# Designing a minibinder against ATP synthase subunit delta

The target was ATP synthase subunit delta from Orientia tsutsugamushi.

Target sequence: MHKLNNVAVLYAKILFKQAIKLNIVSKVKQDLKALKQFCKFLAKQNMSLQLIALMKNKINLMDYLSSTYGLNHLTYNFLKLLQKNNRLTYLSHIIIAFDAQVRNYQGVTLGYLITTKKWSKSAIKEIKDIFERKLNRKLIISNIVDKSIVGGIILRYEDYEYDLSMLGAINRFKSRIKLNY

Starting binder sequence: MFEGFTPEQRAELRRRFAGFSPRQTRKVARLYRRFLRFFGVDPRDVTLNEAFQLYAMLASRLRQ

Predicted starting complex, target first:
Amino acid sequence: MHKLNNVAVLYAKILFKQAIKLNIVSKVKQDLKALKQFCKFLAKQNMSLQLIALMKNKINLMDYLSSTYGLNHLTYNFLKLLQKNNRLTYLSHIIIAFDAQVRNYQGVTLGYLITTKKWSKSAIKEIKDIFERKLNRKLIISNIVDKSIVGGIILRYEDYEYDLSMLGAINRFKSRIKLNY
Amino acid sequence: MFEGFTPEQRAELRRRFAGFSPRQTRKVARLYRRFLRFFGVDPRDVTLNEAFQLYAMLASRLRQ
Repeated sequence: MHKLNNVAVLYAKILFKQAIKLNIVSKVKQDLKALKQFCKFLAKQNMSLQLIALMKNKINLMDYLSSTYGLNHLTYNFLKLLQKNNRLTYLSHIIIAFDAQVRNYQGVTLGYLITTKKWSKSAIKEIKDIFERKLNRKLIISNIVDKSIVGGIILRYEDYEYDLSMLGAINRFKSRIKLNY
Repeated sequence: MFEGFTPEQRAELRRRFAGFSPRQTRKVARLYRRFLRFFGVDPRDVTLNEAFQLYAMLASRLRQ
């Protein structure tokens, strides 16, 4: 039974804000993925970050991780901060919370754009841009041709379905795409 | 096996090792040595308190 630690969420938000500021979210995400793999490796060896923390005066964990995984400076300094504050054992919860911050900010939602004929990449990009602003989330759109639909344009993602033919944006796309009903 | 630890430390270790078979006790000792070897820690440099905490933690982890 696990409960999300509010302290871990706070650390994850701080790390995420700094990663955004420095435009290195992808590199930090990659670094945290490597650290997650390291934690899994430790578990397989019947070890843990808690055991390593007991030996902090004799184990230079930061040097090992930096040399092994090529951590960027923000991730490295963040780990040093956790170690200084005796919060290194929170790392797995922090990684989970950081992934949630990334999903919320850069949310990659898989959407299906259902149309009666295949749309151009530029037309798909316009729909993508509109809904990314509306949802404040990143969207990947896969265009599916279904000639049986009424109205001509449906966006489906997660549990939601939008009939785009009823939105004001449809007029902007009609002039670019000669839809046949 | 708990020779050299303080009476308080021995009591805690006995509690943590309660119900362990000889095989389980040897596994804890093996994990302790493996941990030190992996990180290049000389066993002779490990303080008594550090050894106590490592044994206690490893026993608790193995019990789970």

All structures and binding effects described here came from computational prediction rather than measurement.

## The hydrophobic face around target M47 and L51

The first mutant carried two binder mutations, F to Y at position 35 and V to Q at position 46, and its modelled interaction was far weaker than that of the starting design. In the binder's second helix, F35 had nestled among target M47, L51, I52, M55 and I59, while the loop residue V46 had only grazed target M55. The mutant could not be placed reliably on the target. Burying a tyrosine hydroxyl among nonpolar side chains may have been costly, but the effects of the two mutations could not be separated. The starting sequence remained the working design, the one on which each new mutant was built and against which it was judged.

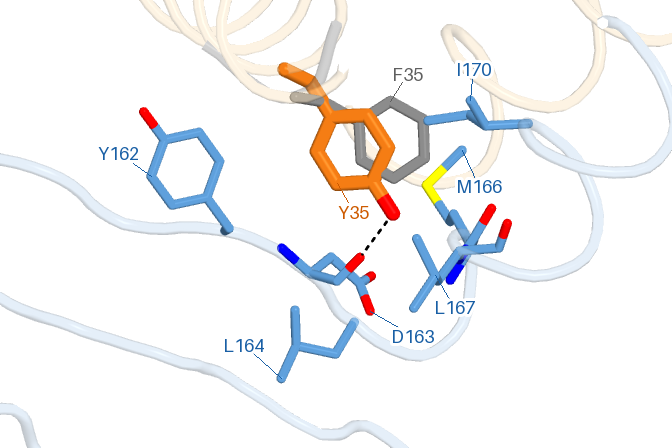
F to Y at position 35, with the old binder laid onto the new pose, the old side chain in gray, the new one in orange and target Y162, D163, L164, M166, L167 and I170 in blue. Throughout, dashed lines are the polar contacts of just the one model drawn; the discussion ignores those that don't recur across predictions.

The mutant with F to W at position 38 underperformed in silico and was set aside. Binder F38, a helical turn beyond F35, had rested against target F41, M47 and Y64, whereas no dependable bound arrangement emerged with tryptophan. Both residues are aromatic, so the larger ring system probably fitted this site less well.

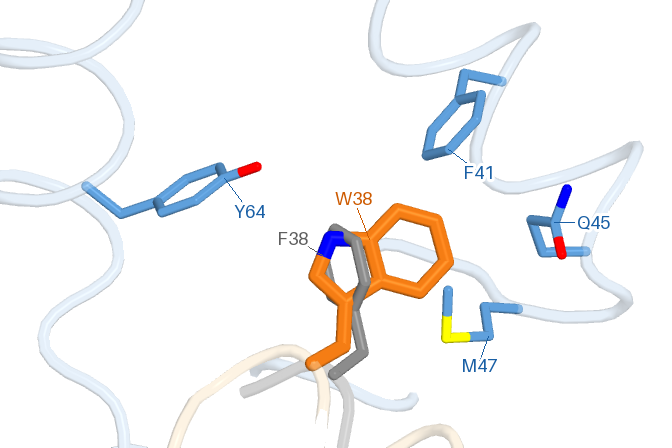
F to W at position 38, with target F41, Q45, M47 and Y64.

With L to F at position 58, the modelled interaction got weaker. The leucine, in the binder's third helix, had contacted target L51, and its replacement left the binding geometry uncertain. A broad, rigid ring may have been a poor match for a contact between leucines. The working design kept L58.

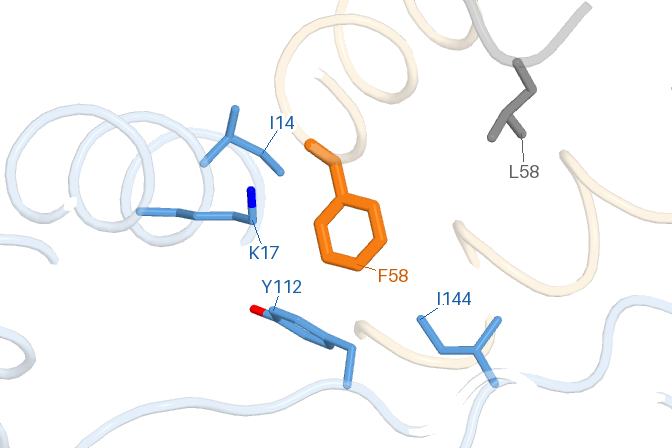
L to F at position 58, with the old binder superposed on the new pose and target I14, K17, Y112 and I144 drawn.

## Around target K58

Changing D to Y at position 45 left the modelled interaction about as strong as before. In the loop between the binder's second and third helices, both residues made a backbone hydrogen bond to target K58. Such a bond needs no particular side chain, which probably explained the tolerance. Elsewhere, binder R34 gained contact with target M47, and binder F39 with target F38 and Y64, without evident benefit. The mutation was not retained.

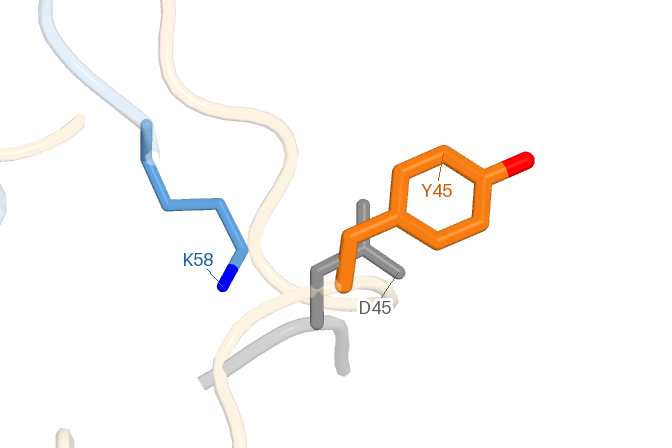
D to Y at position 45, with target K58.

The mutant with E to L at position 50 was expected to be a far weaker binder. From the third helix, binder E50 had lain against target M55 and K58 and formed a salt bridge with the lysine. Leucine offers nonpolar surface but no negative charge, and the mutant had no well-defined position on the target. Loss of the charge pair was a likely cause, and E50 stayed.

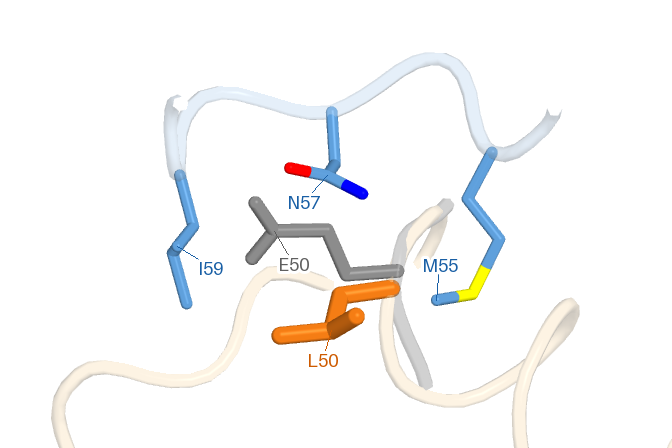
E to L at position 50, with the old binder laid onto the new pose and target M55, N57 and I59 drawn.

## The target segment from N46 to L54

After the mutation of M to V at position 57, the modelled interaction got stronger. This third-helix position touched target Q50, L51 and L54 with either side chain, but in the mutant the binder's own L54 also reached target L54. The shorter valine may have let the helices settle closer together, and it has less flexibility to lose on binding than methionine. V57 became part of the working design.

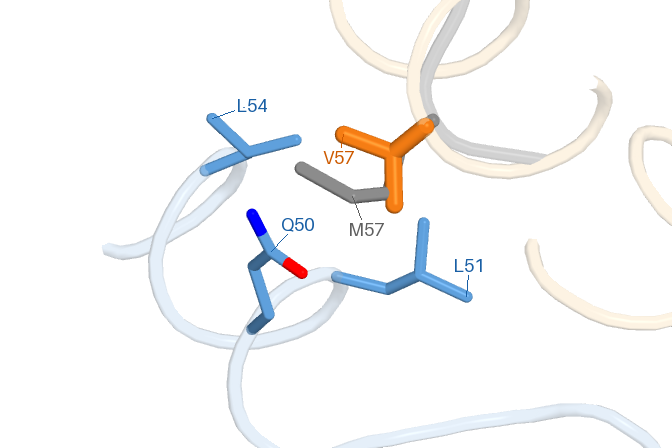
M to V at position 57, with target Q50, L51 and L54.

L to F at position 58, now tested alongside V57, underperformed in silico by a wide margin. Binder L58 had still been leaning on target L51, and phenylalanine again gave no trustworthy model of the complex. A smaller neighbor had apparently done nothing to accommodate the ring, and the mutation was dropped.

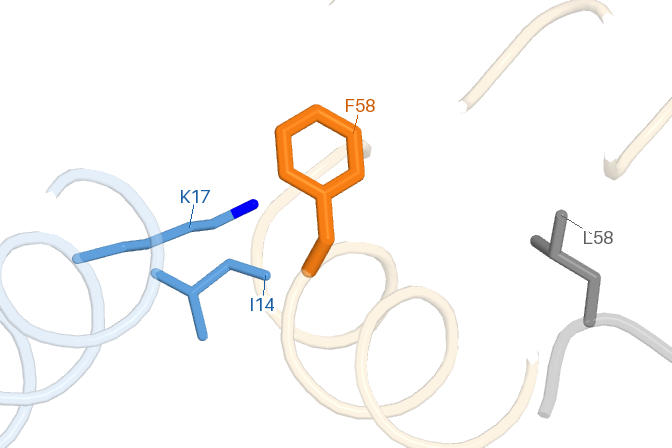
L to F at position 58 in the V57 background, with the old binder superposed on the new pose and target I14 and K17 drawn.

The mutant with L to M at position 31 slightly outperformed the working design in silico. Both side chains, projecting from the binder's second helix, rested against target N46, so the contacts did not explain the small gain. M31 was carried forward with V57.

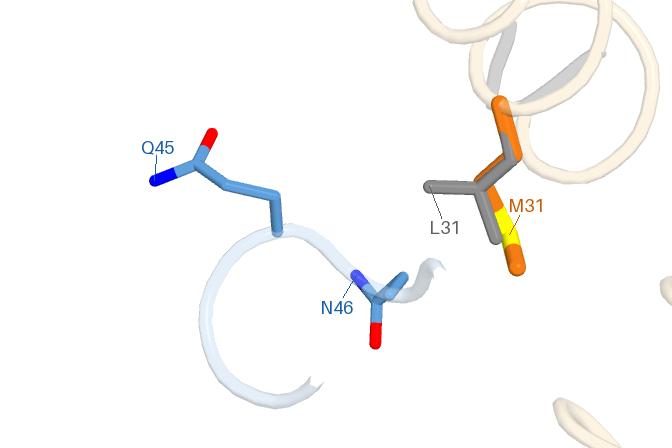
L to M at position 31, with target Q45 and N46.

Changing R to F at position 61 weakened the modelled interaction. Near the end of the third helix, binder R61 had contacted target N46 and hydrogen-bonded to the backbone of target M47 in the starting design, but by this stage it only brushed target N46, M47 and S48. Phenylalanine made fuller contact with those residues and with target L51, while binder V57 lost its contact with target L54. The ring may have nudged the helix out of place, and it could offer no conventional hydrogen bond to the polar groups of this target loop. Despite the added local packing, the mutation was not kept.

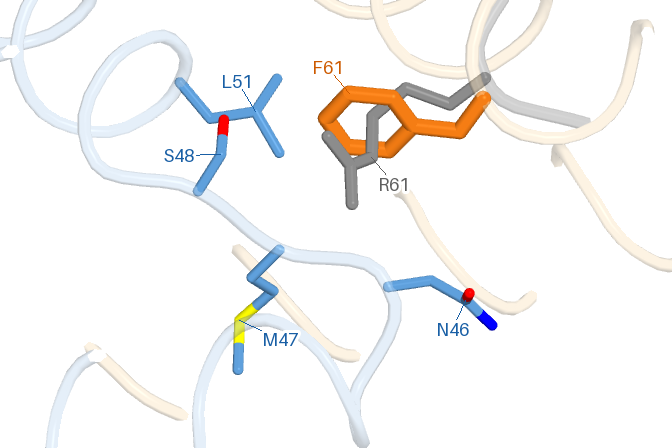
R to F at position 61, with target N46, M47, S48 and L51.

## The center of the interface

Together, F to I at position 38 and V to E at position 46 made the modelled interaction far weaker. Binder F38 had fitted against target F41, M47 and Y64, and binder V46 had made only glancing contact with target M55 and K58. Where the mutant would sit was unclear. Isoleucine may have been unable to reproduce the flat phenyl surface, which would agree with the shape preference suggested by tryptophan, but the new charge at position 46 could also have contributed. Neither mutation was retained.

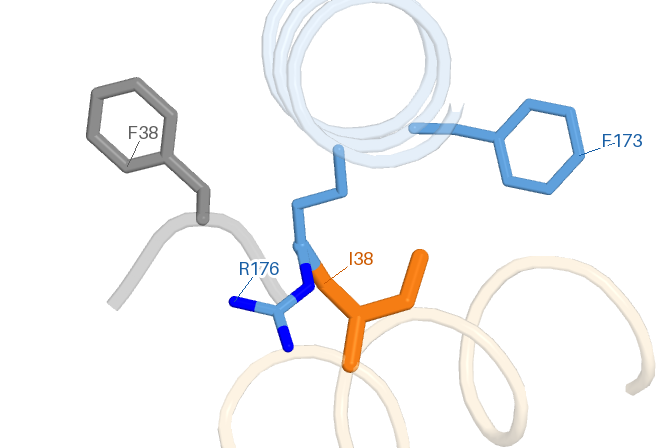
F to I at position 38, with the old binder laid onto the new pose and target F173 and R176 drawn.

With E to D at position 50, the mutant was expected to be a much weaker binder. Aspartate preserved the charge that binder E50 had used in its salt bridge with target K58, yet no convincing complex was predicted. Being shorter by a methylene group, it may have lacked the reach to pair with the lysine while also lying against target M55. Taken with the leucine mutant, this suggested that both charge and length mattered, and the working design kept its glutamate.

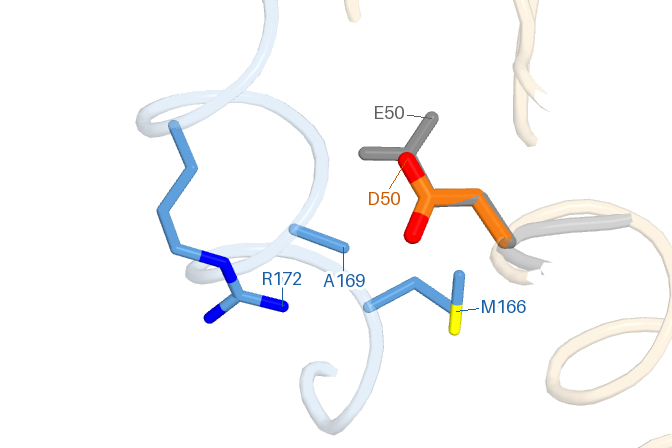
E to D at position 50, with the old binder superposed on the new pose and target M166, A169 and R172 drawn.

The mutant with L to Y at position 54 greatly underperformed in silico and was discarded. In the working design, binder L54 extended from the third helix to meet target L51, L54 and M55. Tyrosine left the placement of the binder unresolved. Its bulk, its polar hydroxyl or both could have disturbed this nonpolar cluster.

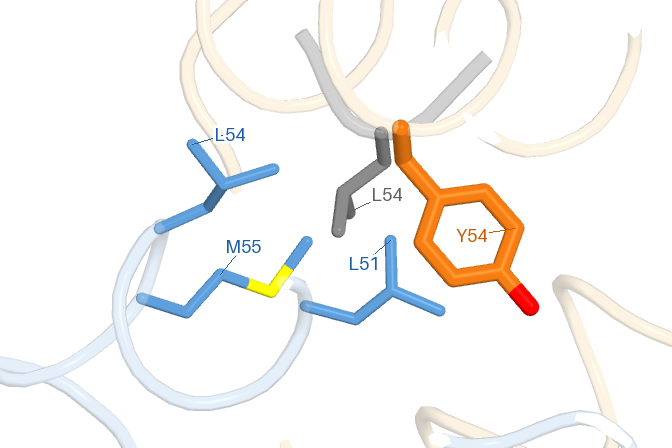
L to Y at binder position 54, with target L51, L54 and M55.

L to W at position 54 also made the modelled interaction far weaker. The leucine's fit against target L51, L54 and M55 again gave way to an uncertain arrangement. Since tryptophan has no hydroxyl, the simplest inference covering both mutants was that a large aromatic side chain did not fit between the helices. Binder L54 was retained.

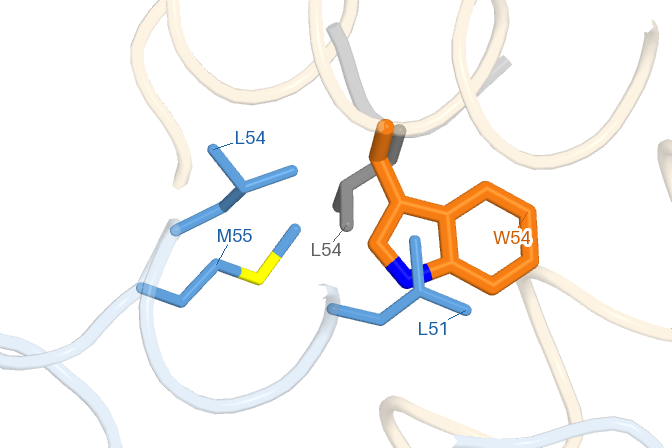
L to W at binder position 54, with target L51, L54 and M55.

Changing F to A at position 39 produced a mutant expected to be a far weaker binder. From the second helix, binder F39 had covered target I52 and I59, and without its ring the complex could not be modelled with confidence. Alanine favors helices, but its methyl group probably left too much of this hydrophobic surface uncovered. F39 stayed in the working design.

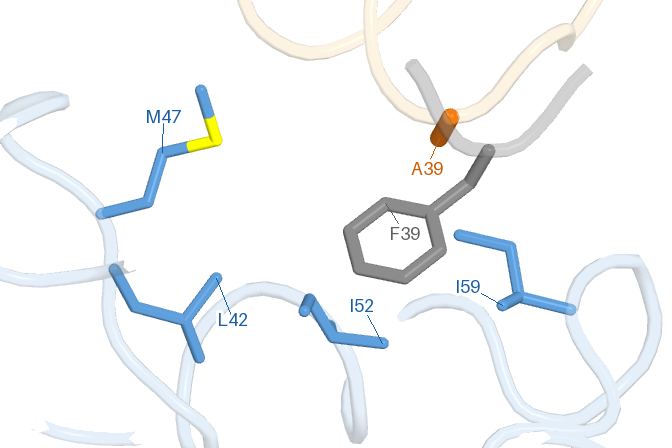
F to A at position 39, with target L42, M47, I52 and I59.

## The binder's loops and the margins of the interface

The mutant with T to D at position 47 performed about the same in silico as the working design. Either residue in this binder loop made only marginal contact with target K58, so placing a negative charge near the lysine was not enough to create a salt bridge. Binder V46 gained contact with target M55, while binder V57 lost contact with target L54. The mutation was not carried forward.

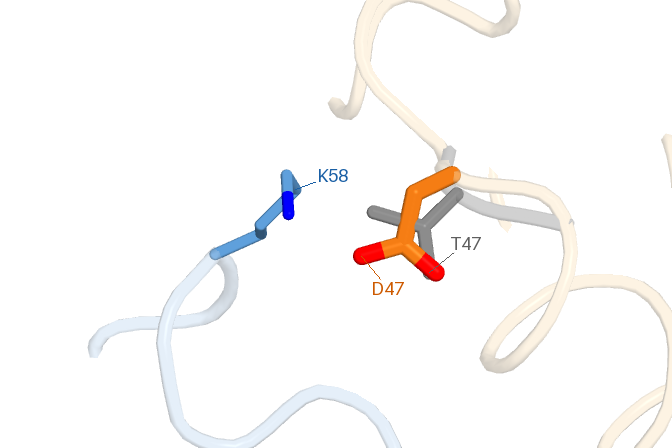
T to D at position 47, with target K58.

With V to W at position 41, the modelled interaction got much weaker. Although it belonged to a loop, binder V41 had been tucked directly against target K58 and I59. No reliable binding mode was found for the mutant, plausibly because the space occupied by a compact valine could not hold an indole ring. The valine was kept.

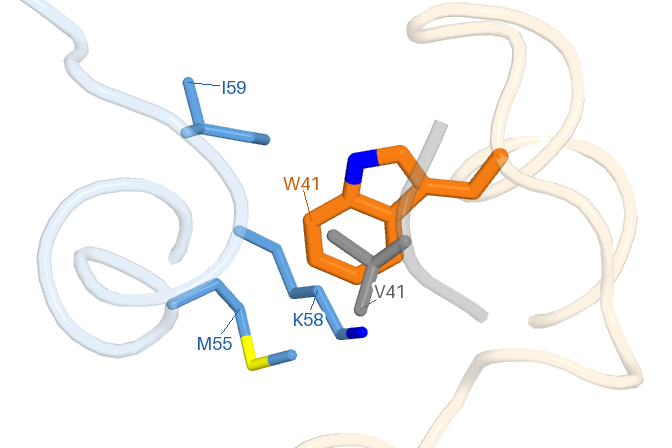
V to W at position 41, with target M55, K58 and I59.

The mutant with L to V at position 36 underperformed in silico. Binder L36, in the second helix, had scarcely reached target M55, and valine made no consistent contact with the target. Binder V46 gained contact with target M55 and binder V57 lost target L54, but the same shifts had accompanied the neutral mutation at position 47, so they did not explain the outcome. Valine's lower helix propensity, or altered packing within the binder, may have been responsible. L36 remained.

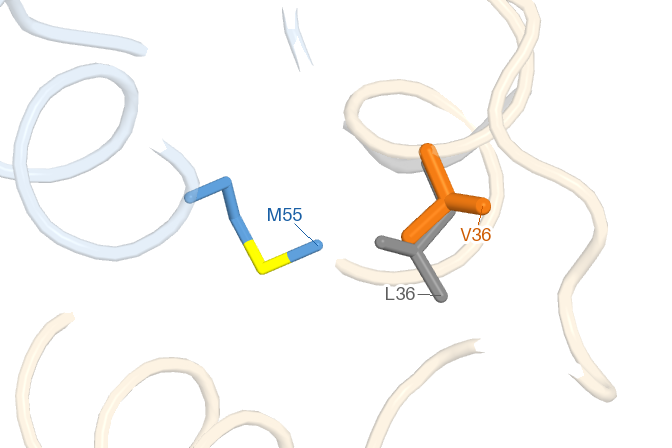
L to V at position 36, with target M55.

G to D at position 4 made no appreciable difference to the strength of the modelled interaction. This loop position near the binder's amino terminus had no persistent contact with the target before or after. A hydrogen bond appeared elsewhere, between binder R61 and the backbone of target A43, but brought no clear advantage. The working design was unchanged.

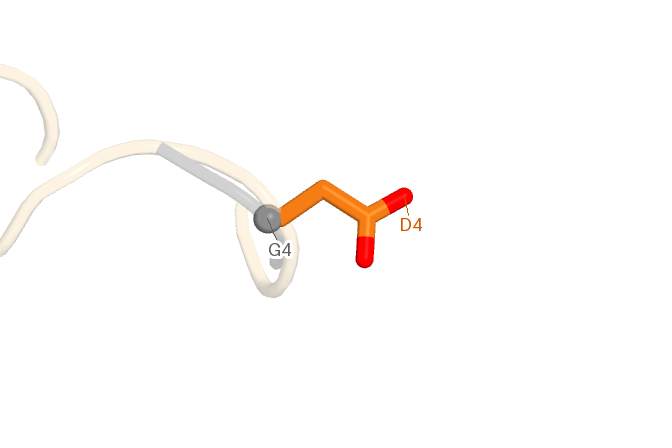
G to D at position 4, with no target residue close enough to be drawn.

## The polar edge at target N46 and S48

The mutant combining M to N at position 31 with R to Q at position 61 outperformed the working design in silico. Binder N31 rested against target N46, as methionine had. Where binder R61 had only skimmed target N46, M47 and S48, Q61 formed hydrogen bonds to the backbone of target N46 and to target S48. Glutamine's neutral amide can both donate and accept hydrogen bonds, and it may have suited this loop better than the long, charged arginine or the nonpolar phenylalanine. Neither mutation was tested alone, however, so the gain could be credited only to the pair. Both were retained.

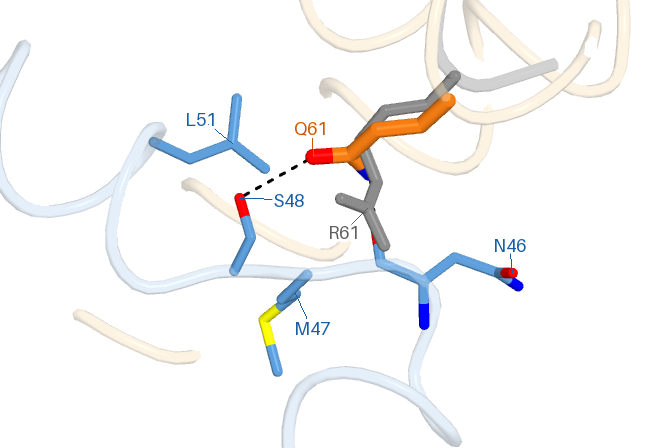
R to Q at position 61, with target N46, M47, S48 and L51.

## The whole interface

The best design overall differed from the start by L to N at position 31, M to V at position 57 and R to Q at position 61. It was expected to be a far stronger binder than the starting design, although its interface was predicted with only moderate confidence.

Final binder sequence: MFEGFTPEQRAELRRRFAGFSPRQTRKVARNYRRFLRFFGVDPRDVTLNEAFQLYAVLASQLRQ

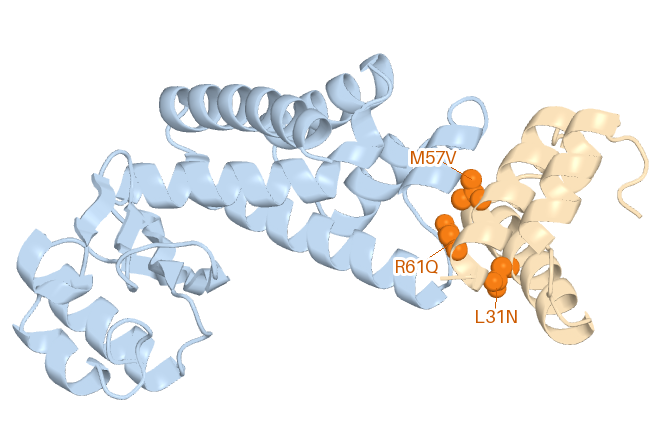
The whole final complex, with the target in pale blue, the binder in pale orange and the side chains that differ from the start as orange spheres.

For this target, the predictions favored a closely fitted hydrophobic face built from two helices. On the binder's second helix, phenylalanines at positions 35, 38 and 39 covered the patch formed by target F41, M47, L51, I52, M55, I59 and Y64. On the third, aliphatic side chains were preferred against target L51, L54 and M55: leucine at binder positions 54 and 58, and the compact valine at 57. Valine also suited binder position 41, beside target K58 and I59.

Around this core, the predictions favored polar groups of suitable reach. Binder position 50 called for glutamate to pair with target K58, and the amides N31 and Q61, taken together, suited the target loop from N46 to S48. The mutations tried at binder positions 4, 45 and 47 were tolerated but offered no predicted gain.

The predictions argued against larger aromatic side chains at binder positions 38, 41, 54 and 58, phenylalanine at 61, valine at 36, removal of the ring at 39, and a shorter or uncharged residue at 50. Tyrosine at 35 and isoleucine at 38 were also disfavored, though less conclusively, because each had been accompanied by a mutation at position 46.